The binder, an antibody Fv, covers a patch of a restriction endonuclease from Leptospira interrogans. This surface is built from strands, parts of helices and the loops between them, and it mixes charged side chains with nonpolar ones.

Target: MENFGFERLLKNLFIKLGSRETKIVPRSKDKGSDLIVEFYIFDIVPVQISVQAKHWNESNPVKREEIEQLKTGIESDGTNYGLFITSGIYTQEAMDYVEQLYTEGIIIHLIDGLQLSSLLFKESVFDLT

Starting design: VH: EVQLVQSGAEVKKPGESLKISCKGSGYTFTNYYMHWVRQAPGQRLEWMGSINTNKGVPAYNQKFKDRFVFSLDTSVSTAYLQISSLKAEDTAVYYCARGRLTTMEYWGQGTTVTVSS VL: DIQMTQSPSSVSASVGDRVTITCSASQGIDDNLNWYQQKPGKAPKLLIYHADRLQSGVPSRFSGSGSGTDFTLTISSLQPEDFATYYCQYDGFKSSTFGGGTKLEIK

Here is the predicted structure of the unmutated complex.
Amino acid sequence: MENFGFERLLKNLFIKLGSRETKIVPRSKDKGSDLIVEFYIFDIVPVQISVQAKHWNESNPVKREEIEQLKTGIESDGTNYGLFITSGIYTQEAMDYVEQLYTEGIIIHLIDGLQLSSLLFKESVFDLT
Amino acid sequence: EVQLVQSGAEVKKPGESLKISCKGSGYTFTNYYMHWVRQAPGQRLEWMGSINTNKGVPAYNQKFKDRFVFSLDTSVSTAYLQISSLKAEDTAVYYCARGRLTTMEYWGQGTTVTVSS
Amino acid sequence: DIQMTQSPSSVSASVGDRVTITCSASQGIDDNLNWYQQKPGKAPKLLIYHADRLQSGVPSRFSGSGSGTDFTLTISSLQPEDFATYYCQYDGFKSSTFGGGTKLEIK
């Protein structure tokens, strides 16, 4: 499934949320992340996040192997945190794997389609034009 | 004030090695990517690559994957560029630059490297 | 790999003139475009990032515009200190290419 327009939508969302930099990772350099995002906590502390995004519906839930790809992306990017975003849902195995990774010191947060839709309306992303 | 201070000029012969240092001060060194940029005499700037200073993860421009190694000593807030098997075409000014994620806001003064027989 | 083409390669102008420098990418790069000023023997200085954002401390006579493939740096009223070489840069994550430069000379 093609993620091209979805990644640009997410870039716009992150800008609206106050990111200082958001970069879409070129396909030739993609080692498991689709975007890299930088925020500043209190305008002082930079936080760098590796993001993977899937424009999938509920009939195609995000599985453990997609989470493993983001883990590889975090390692390749040298970032502190991962953020997985889908327009659909996650399998229980994916959610369990995220918990396992937390105990190993790898922090990944999951955003599902309902949460994403709420963020998009709240931030009026579609009104950027 | 953010400062990046590079090691001094080097005159080398083909086949030798060198290591350029770039010491950052006035900021938390491990919070920012460090970039390396080369400029041969009369030529354009060339991005050589970057290194995440938090975890030491380098990314190289394909042109510079061989003979060029980025490294760090975070205990002294210093990034290094090592060049091995020097060639005459390595004659250039080498800059380090600190950025947010990718935008290079602060630059070192440059290190002039001359490789001649 | 993305190629960056700058034009003109040089320009002669007088103090007070308005100068426009262009930069073209071989494919779409969104707003991932920076502008730098470099004087002889000195490191480059960031002027503009994200195509149109003015870096802190840079005079407001500098401005950038464009997105996609075509970008412009404008200096609205040249000052004596603006005579330098200007570079555009594609600024992607783990990927970057500089343009060939534009030398701005006093007429």

Binder residues are labelled VH or VL, and unlabelled residues belong to the target. Numbering runs sequentially along each chain rather than following an antibody scheme. Every structure and outcome here is computed, with no laboratory measurement behind it.

## Trial 1: VH L101->K

In this binder, VH L101->K is predicted to reduce binding sharply. The CDR-H3 leucine lies against E21, I36 and Q48, and its backbone hydrogen-bonds to E21. The lysine variant yields no reliable model of the complex. A likely explanation is that a charge is costly to bury beside I36, even with a glutamate nearby. Leucine stays.

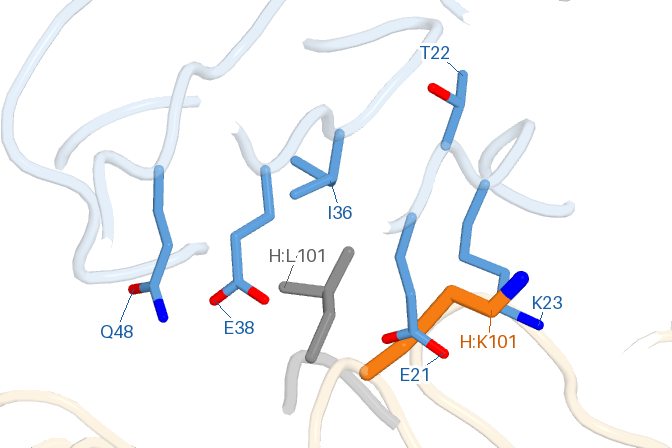
VH L101->K is laid onto the earlier pose near E21, K23, I36 and Q48, with the old side chain gray, the new one orange and target residues blue. Each close-up shows one of several predicted models, with close polar atoms joined by dashes; only those that persist from model to model count as bonds in the text.

## Trial 2: VH Y33->E

Put simply, VH Y33->E is expected to make this binder stick less tightly. The CDR-H1 tyrosine rests on Q48 and hydrogen-bonds to the backbone of D77. Glutamate only grazes Q48, and CDR-H2 loses its packing on G78, although VL gains contacts at I24 and P26. The shorter, acidic side chain probably cannot replace the ring's reach and surface, so tyrosine is retained.

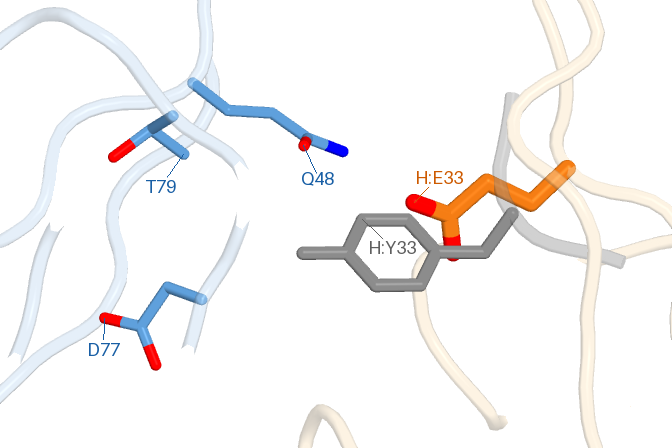
VH Y33->E is shown with Q48, D77 and T79.

## Trial 3: VH N52->S

Relative to the starting design, VH N52->S seems to favor complex formation in the model. This CDR-H2 asparagine packs against G78 and hydrogen-bonds to its backbone. Serine keeps only the packing, while the backbone of VH N31 gains a hydrogen bond to Q48. A smaller residue may let the neighboring loops settle better. This variant becomes the best design so far.

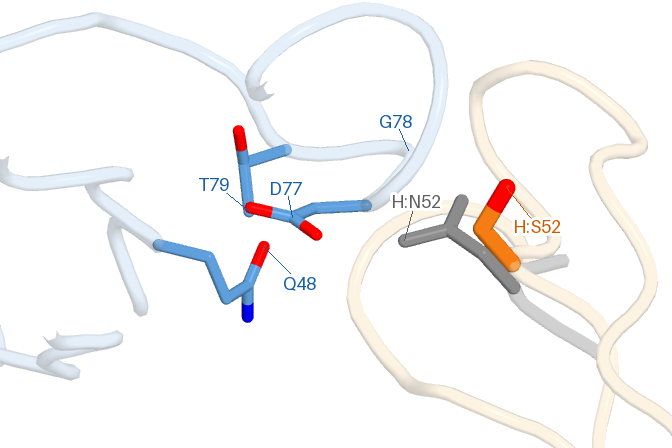
VH N52->S is shown with Q48, D77, G78 and T79.

## Trial 4: VL D31->G

VL D31->G is worth a look, because it hardly moves predicted binding. The CDR-L1 aspartate forms a salt bridge with K11, whereas glycine makes no lasting contact. VH V57 also loses its packing, and VL H50 its hydrogen bond to E21. The bridge may be dispensable because VL D30 pairs with K11 too. The mutation is not kept.

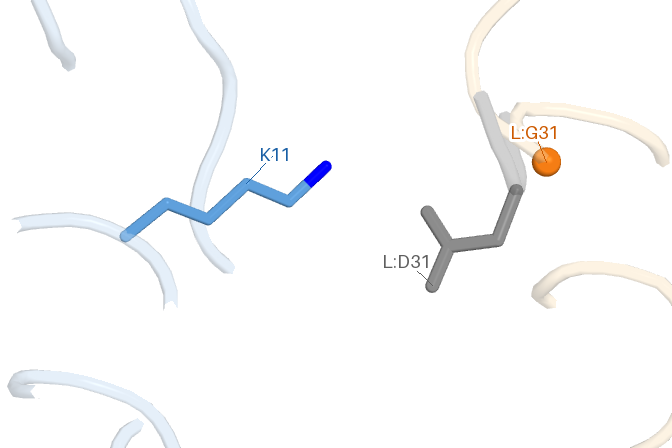
VL D31->G is shown with K11.

## Trial 5: VL Y90->W

In this binder, VL Y90->W does not appreciably alter predicted binding. The larger ring turns a glancing CDR-L3 contact with P26 into real packing. However, the backbones of VH L101 and VH T102 lose their hydrogen bonds to E21. Gain and loss may cancel, and tyrosine remains.

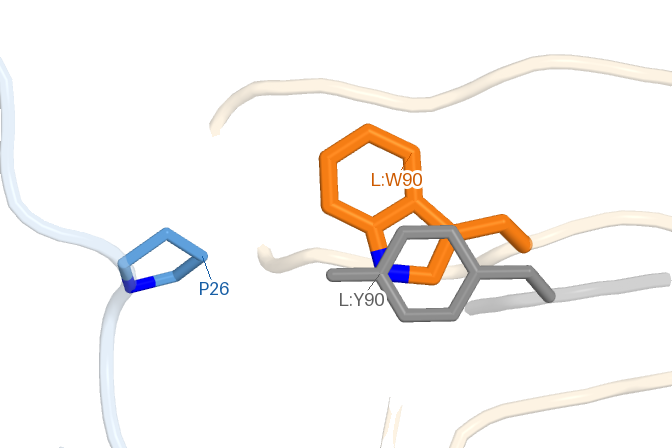
VL Y90->W is shown with P26.

## Trial 6: VL F93->W

Put simply, VL F93->W is predicted to make this binder stick more tightly. In CDR-L3, phenylalanine touches K23, I36 and D77. Tryptophan exchanges K23 for V25, so its broad ring plausibly covers more nonpolar surface. CDR-H2 shifts too: VH K55 trades its backbone partner T79 for I74, and VH S52 and VH V57 leave G78. The mutation is carried forward.

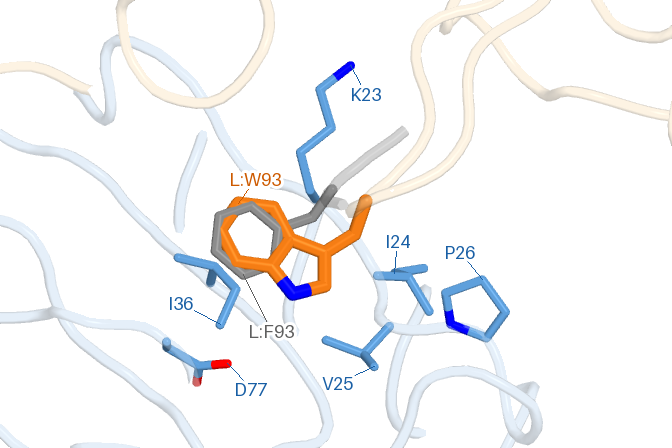
VL F93->W is shown with K23, V25, I36 and D77.

## Trial 7: VH Y32->L

Relative to the best design so far, VH Y32->L seems to strongly disfavor complex formation in the model. Both side chains pack on P46 from CDR-H1, and the variant even gains a few contacts elsewhere, including one from VL W93 to D77. The contacts do not explain so large a loss. Tyrosine stays.

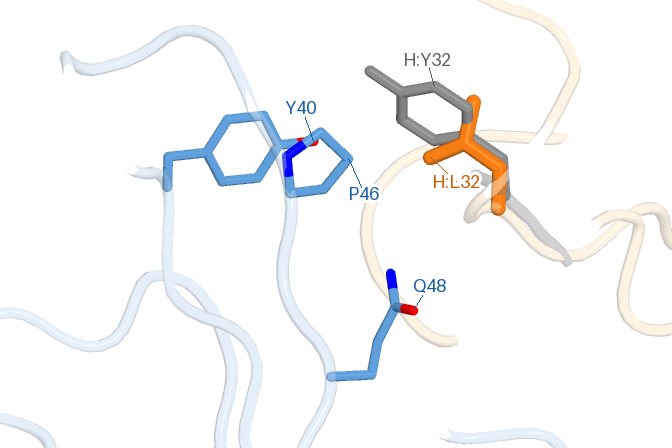
VH Y32->L is shown with Y40, P46 and Q48.

## Trial 8: VH N54->L

VH N54->L is worth a look, because it leaves predicted binding about where it was. The CDR-H2 asparagine only brushes G78, T79 and N80. Leucine packs on N80, VH S52 regains G78, and VH K55 switches back from I74 to T79. This loop apparently has several comparable ways to sit, and the mutation is not adopted here.

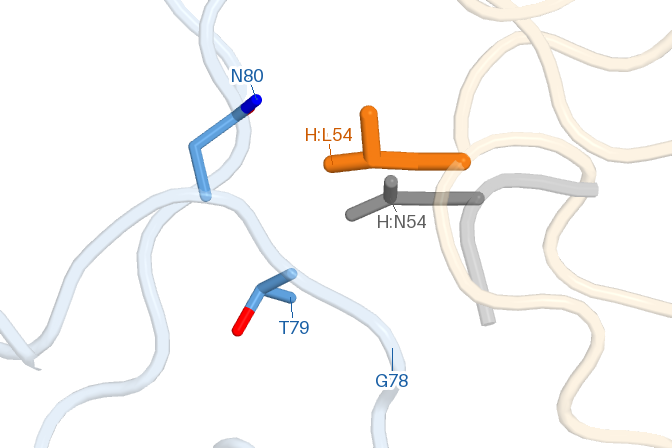
VH N54->L is shown with G78, T79 and N80.

## Trial 9: VH L101->I/VL N32->D/VL W93->Y

In this binder, VH L101->I/VL N32->D/VL W93->Y has little effect on predicted binding. Isoleucine keeps leucine's packing on I36, V37 and E38 but loses E21. In CDR-L1, aspartate turns a hydrogen bond with K23 into a salt bridge. Tyrosine retains tryptophan's partners, adds P26 and K29, and hydrogen-bonds to D77. The set may be tolerated because it preserves nonpolar and aromatic character, though opposing effects could be hidden. None of it is kept.

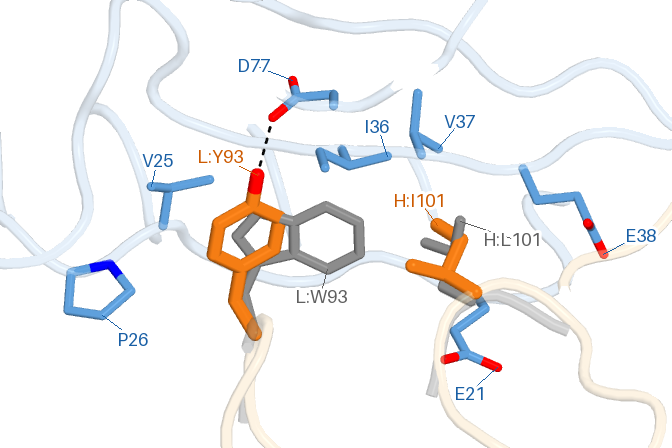
VL W93->Y and VH L101->I are shown with E21, V25, P26, I36, V37, E38 and D77.

## Trial 10: VL N32->Q/VL H50->D/VL W93->F

Put simply, VL N32->Q/VL H50->D/VL W93->F is expected to make this binder stick much as before. Glutamine gives up the hydrogen bond to K23 but reaches K11 and the I24 backbone. In CDR-L2, aspartate replaces histidine's packing on E21 with a salt bridge to K23, at the price of placing its charge near E21. Phenylalanine touches the same residues as tryptophan. Since tryptophan fared better in isolation, the other mutations may compensate, but the effects cannot be separated. The best design so far is unchanged.

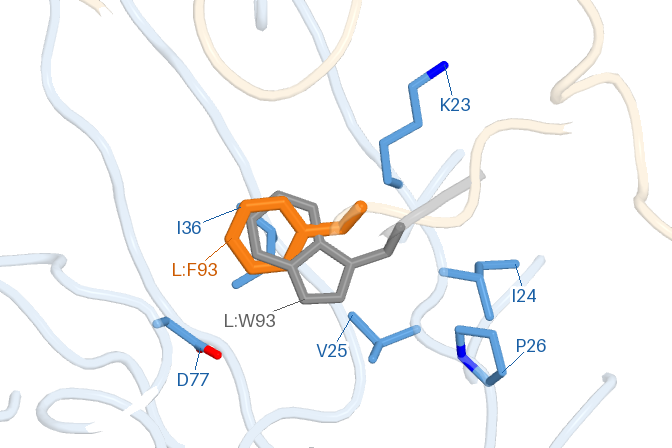
VL W93->F is shown with K23, V25, I36 and D77.

## Trial 11: VL N32->D

Relative to the best design so far, VL N32->D seems to leave modelled complex formation unaffected. The hydrogen bond to K23 again becomes a salt bridge, now with added packing. K23 already pairs with VL D91, so a second acid may add little. The mutation is set aside.

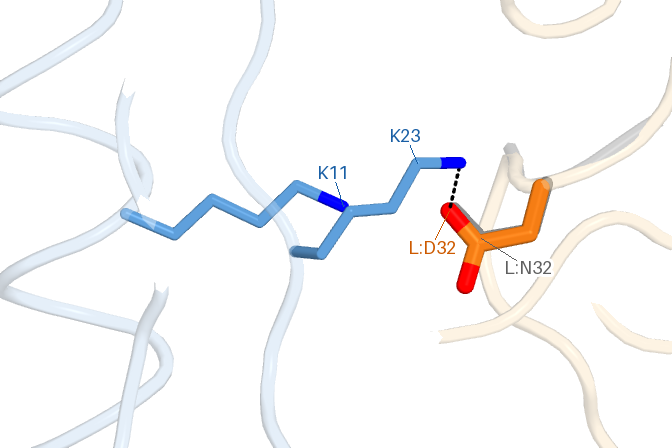
VL N32->D is shown with K11 and K23.

## Trial 12: VH Y33->E/VL D31->M/VL D91->E

VH Y33->E/VL D31->M/VL D91->E is worth a look, because it severely impairs predicted binding. The original residues hold the D77 backbone, K11 and K23, respectively, and the variant gives no trustworthy pose. VH Y33->E was already harmful alone, and the longer acid at VL 91 might fit poorly between K23 and E21. The blame cannot be apportioned, and all three are discarded.

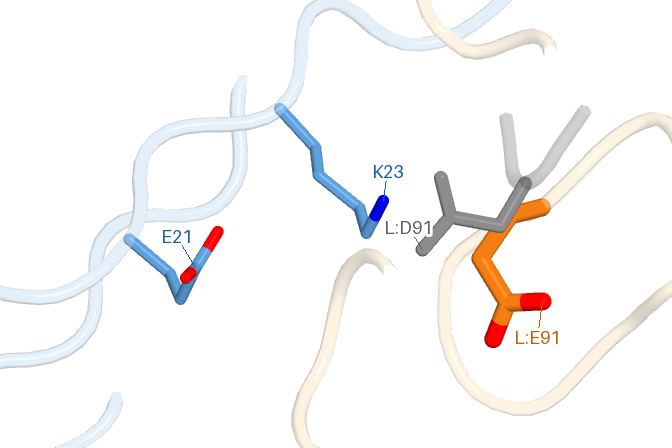
VL D91->E is shown with E21 and K23.

## Trial 13: VH N54->L/VH K55->N/VL N32->D

In this binder, VH N54->L/VH K55->N/VL N32->D boosts predicted binding. Leucine packs on T79 and N80, which asparagine only brushed, and aspartate forms its salt bridge with K23. At VH 55, lysine's contacts with I74, E75 and G78 give way to a hydrogen bond to the E75 backbone. VH Y33 and VH S52 both gain hydrogen bonds to the G78 backbone, suggesting a closer fit to this loop. VH N54->L and VL N32->D were each neutral alone, but VH K55->N is untested by itself, so the gain belongs to the combination. All three are carried forward.

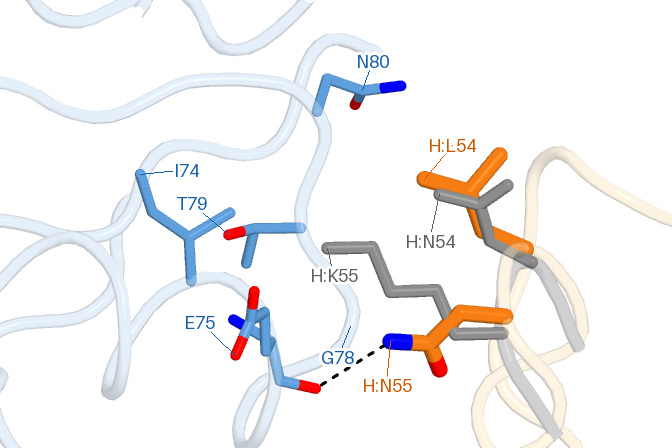
VH K55->N and VH N54->L are shown with I74, E75, G78, T79 and N80.

## Trial 14: VH R100->E

Put simply, VH R100->E is predicted to make this binder stick more tightly. The CDR-H3 arginine sits near R20, positive against positive. Glutamate forms a salt bridge with R20, hydrogen-bonds to Y40, and packs on both and on E38. Nearby, VH E105 also pairs with R20, VH Y32 hydrogen-bonds to Y40, and the VH L101 backbone regains E21. Turning repulsion into attraction probably outweighs the new proximity to acidic E38. The mutation is kept.

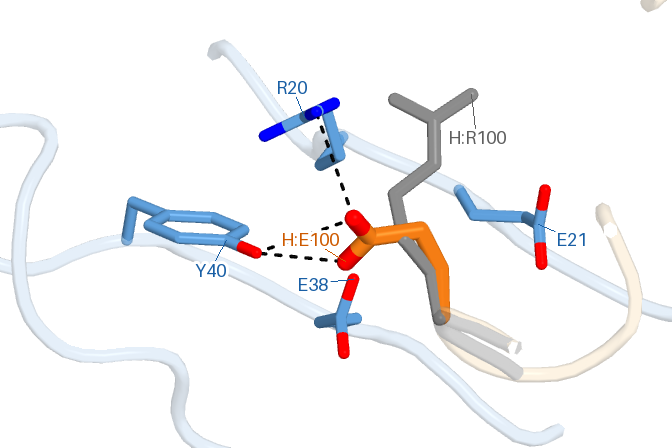
VH R100->E is shown with R20, E21, E38 and Y40.

## What the target wants

The best design overall carries VH N52->S/N54->L/K55->N/R100->E and VL N32->D/F93->W. Its interface is modelled with confidence, and its predicted binding is far better than that of the starting design.

Final design: VH: EVQLVQSGAEVKKPGESLKISCKGSGYTFTNYYMHWVRQAPGQRLEWMGSISTLNGVPAYNQKFKDRFVFSLDTSVSTAYLQISSLKAEDTAVYYCARGELTTMEYWGQGTTVTVSS VL: DIQMTQSPSSVSASVGDRVTITCSASQGIDDDLNWYQQKPGKAPKLLIYHADRLQSGVPSRFSGSGSGTDFTLTISSLQPEDFATYYCQYDGWKSSTFGGGTKLEIK

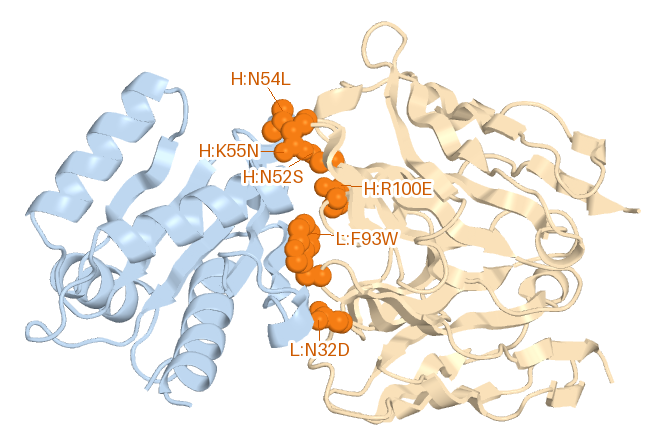
The whole final complex is shown with the target pale blue, the binder pale orange and the side chains that differ from the start as orange spheres.

The predictions favor nonpolar cover for I36 and its neighbors: an aliphatic residue at VH 101 and an aromatic one, preferably tryptophan, at VL 93. They favor tyrosines at VH 32, beside Y40 and P46, and at VH 33, beside Q48 and the D77 backbone. Along the stretch from E75 to N80, they favor a small serine at VH 52 and the pairing of VH L54 with VH N55, which helped in a set that included VL D32.

Among the charges, the clearest preference is for an acid at VH 100, facing R20. VL D91 and VH T102 hold K23, and CDR-H3 hydrogen-bonds to E21, although these contacts were not tested singly. A second acid beside K11 or K23 makes little predicted difference on its own.

The predictions argue against lysine at VH 101, arginine facing R20, leucine at VH 32 and glutamate at VH 33.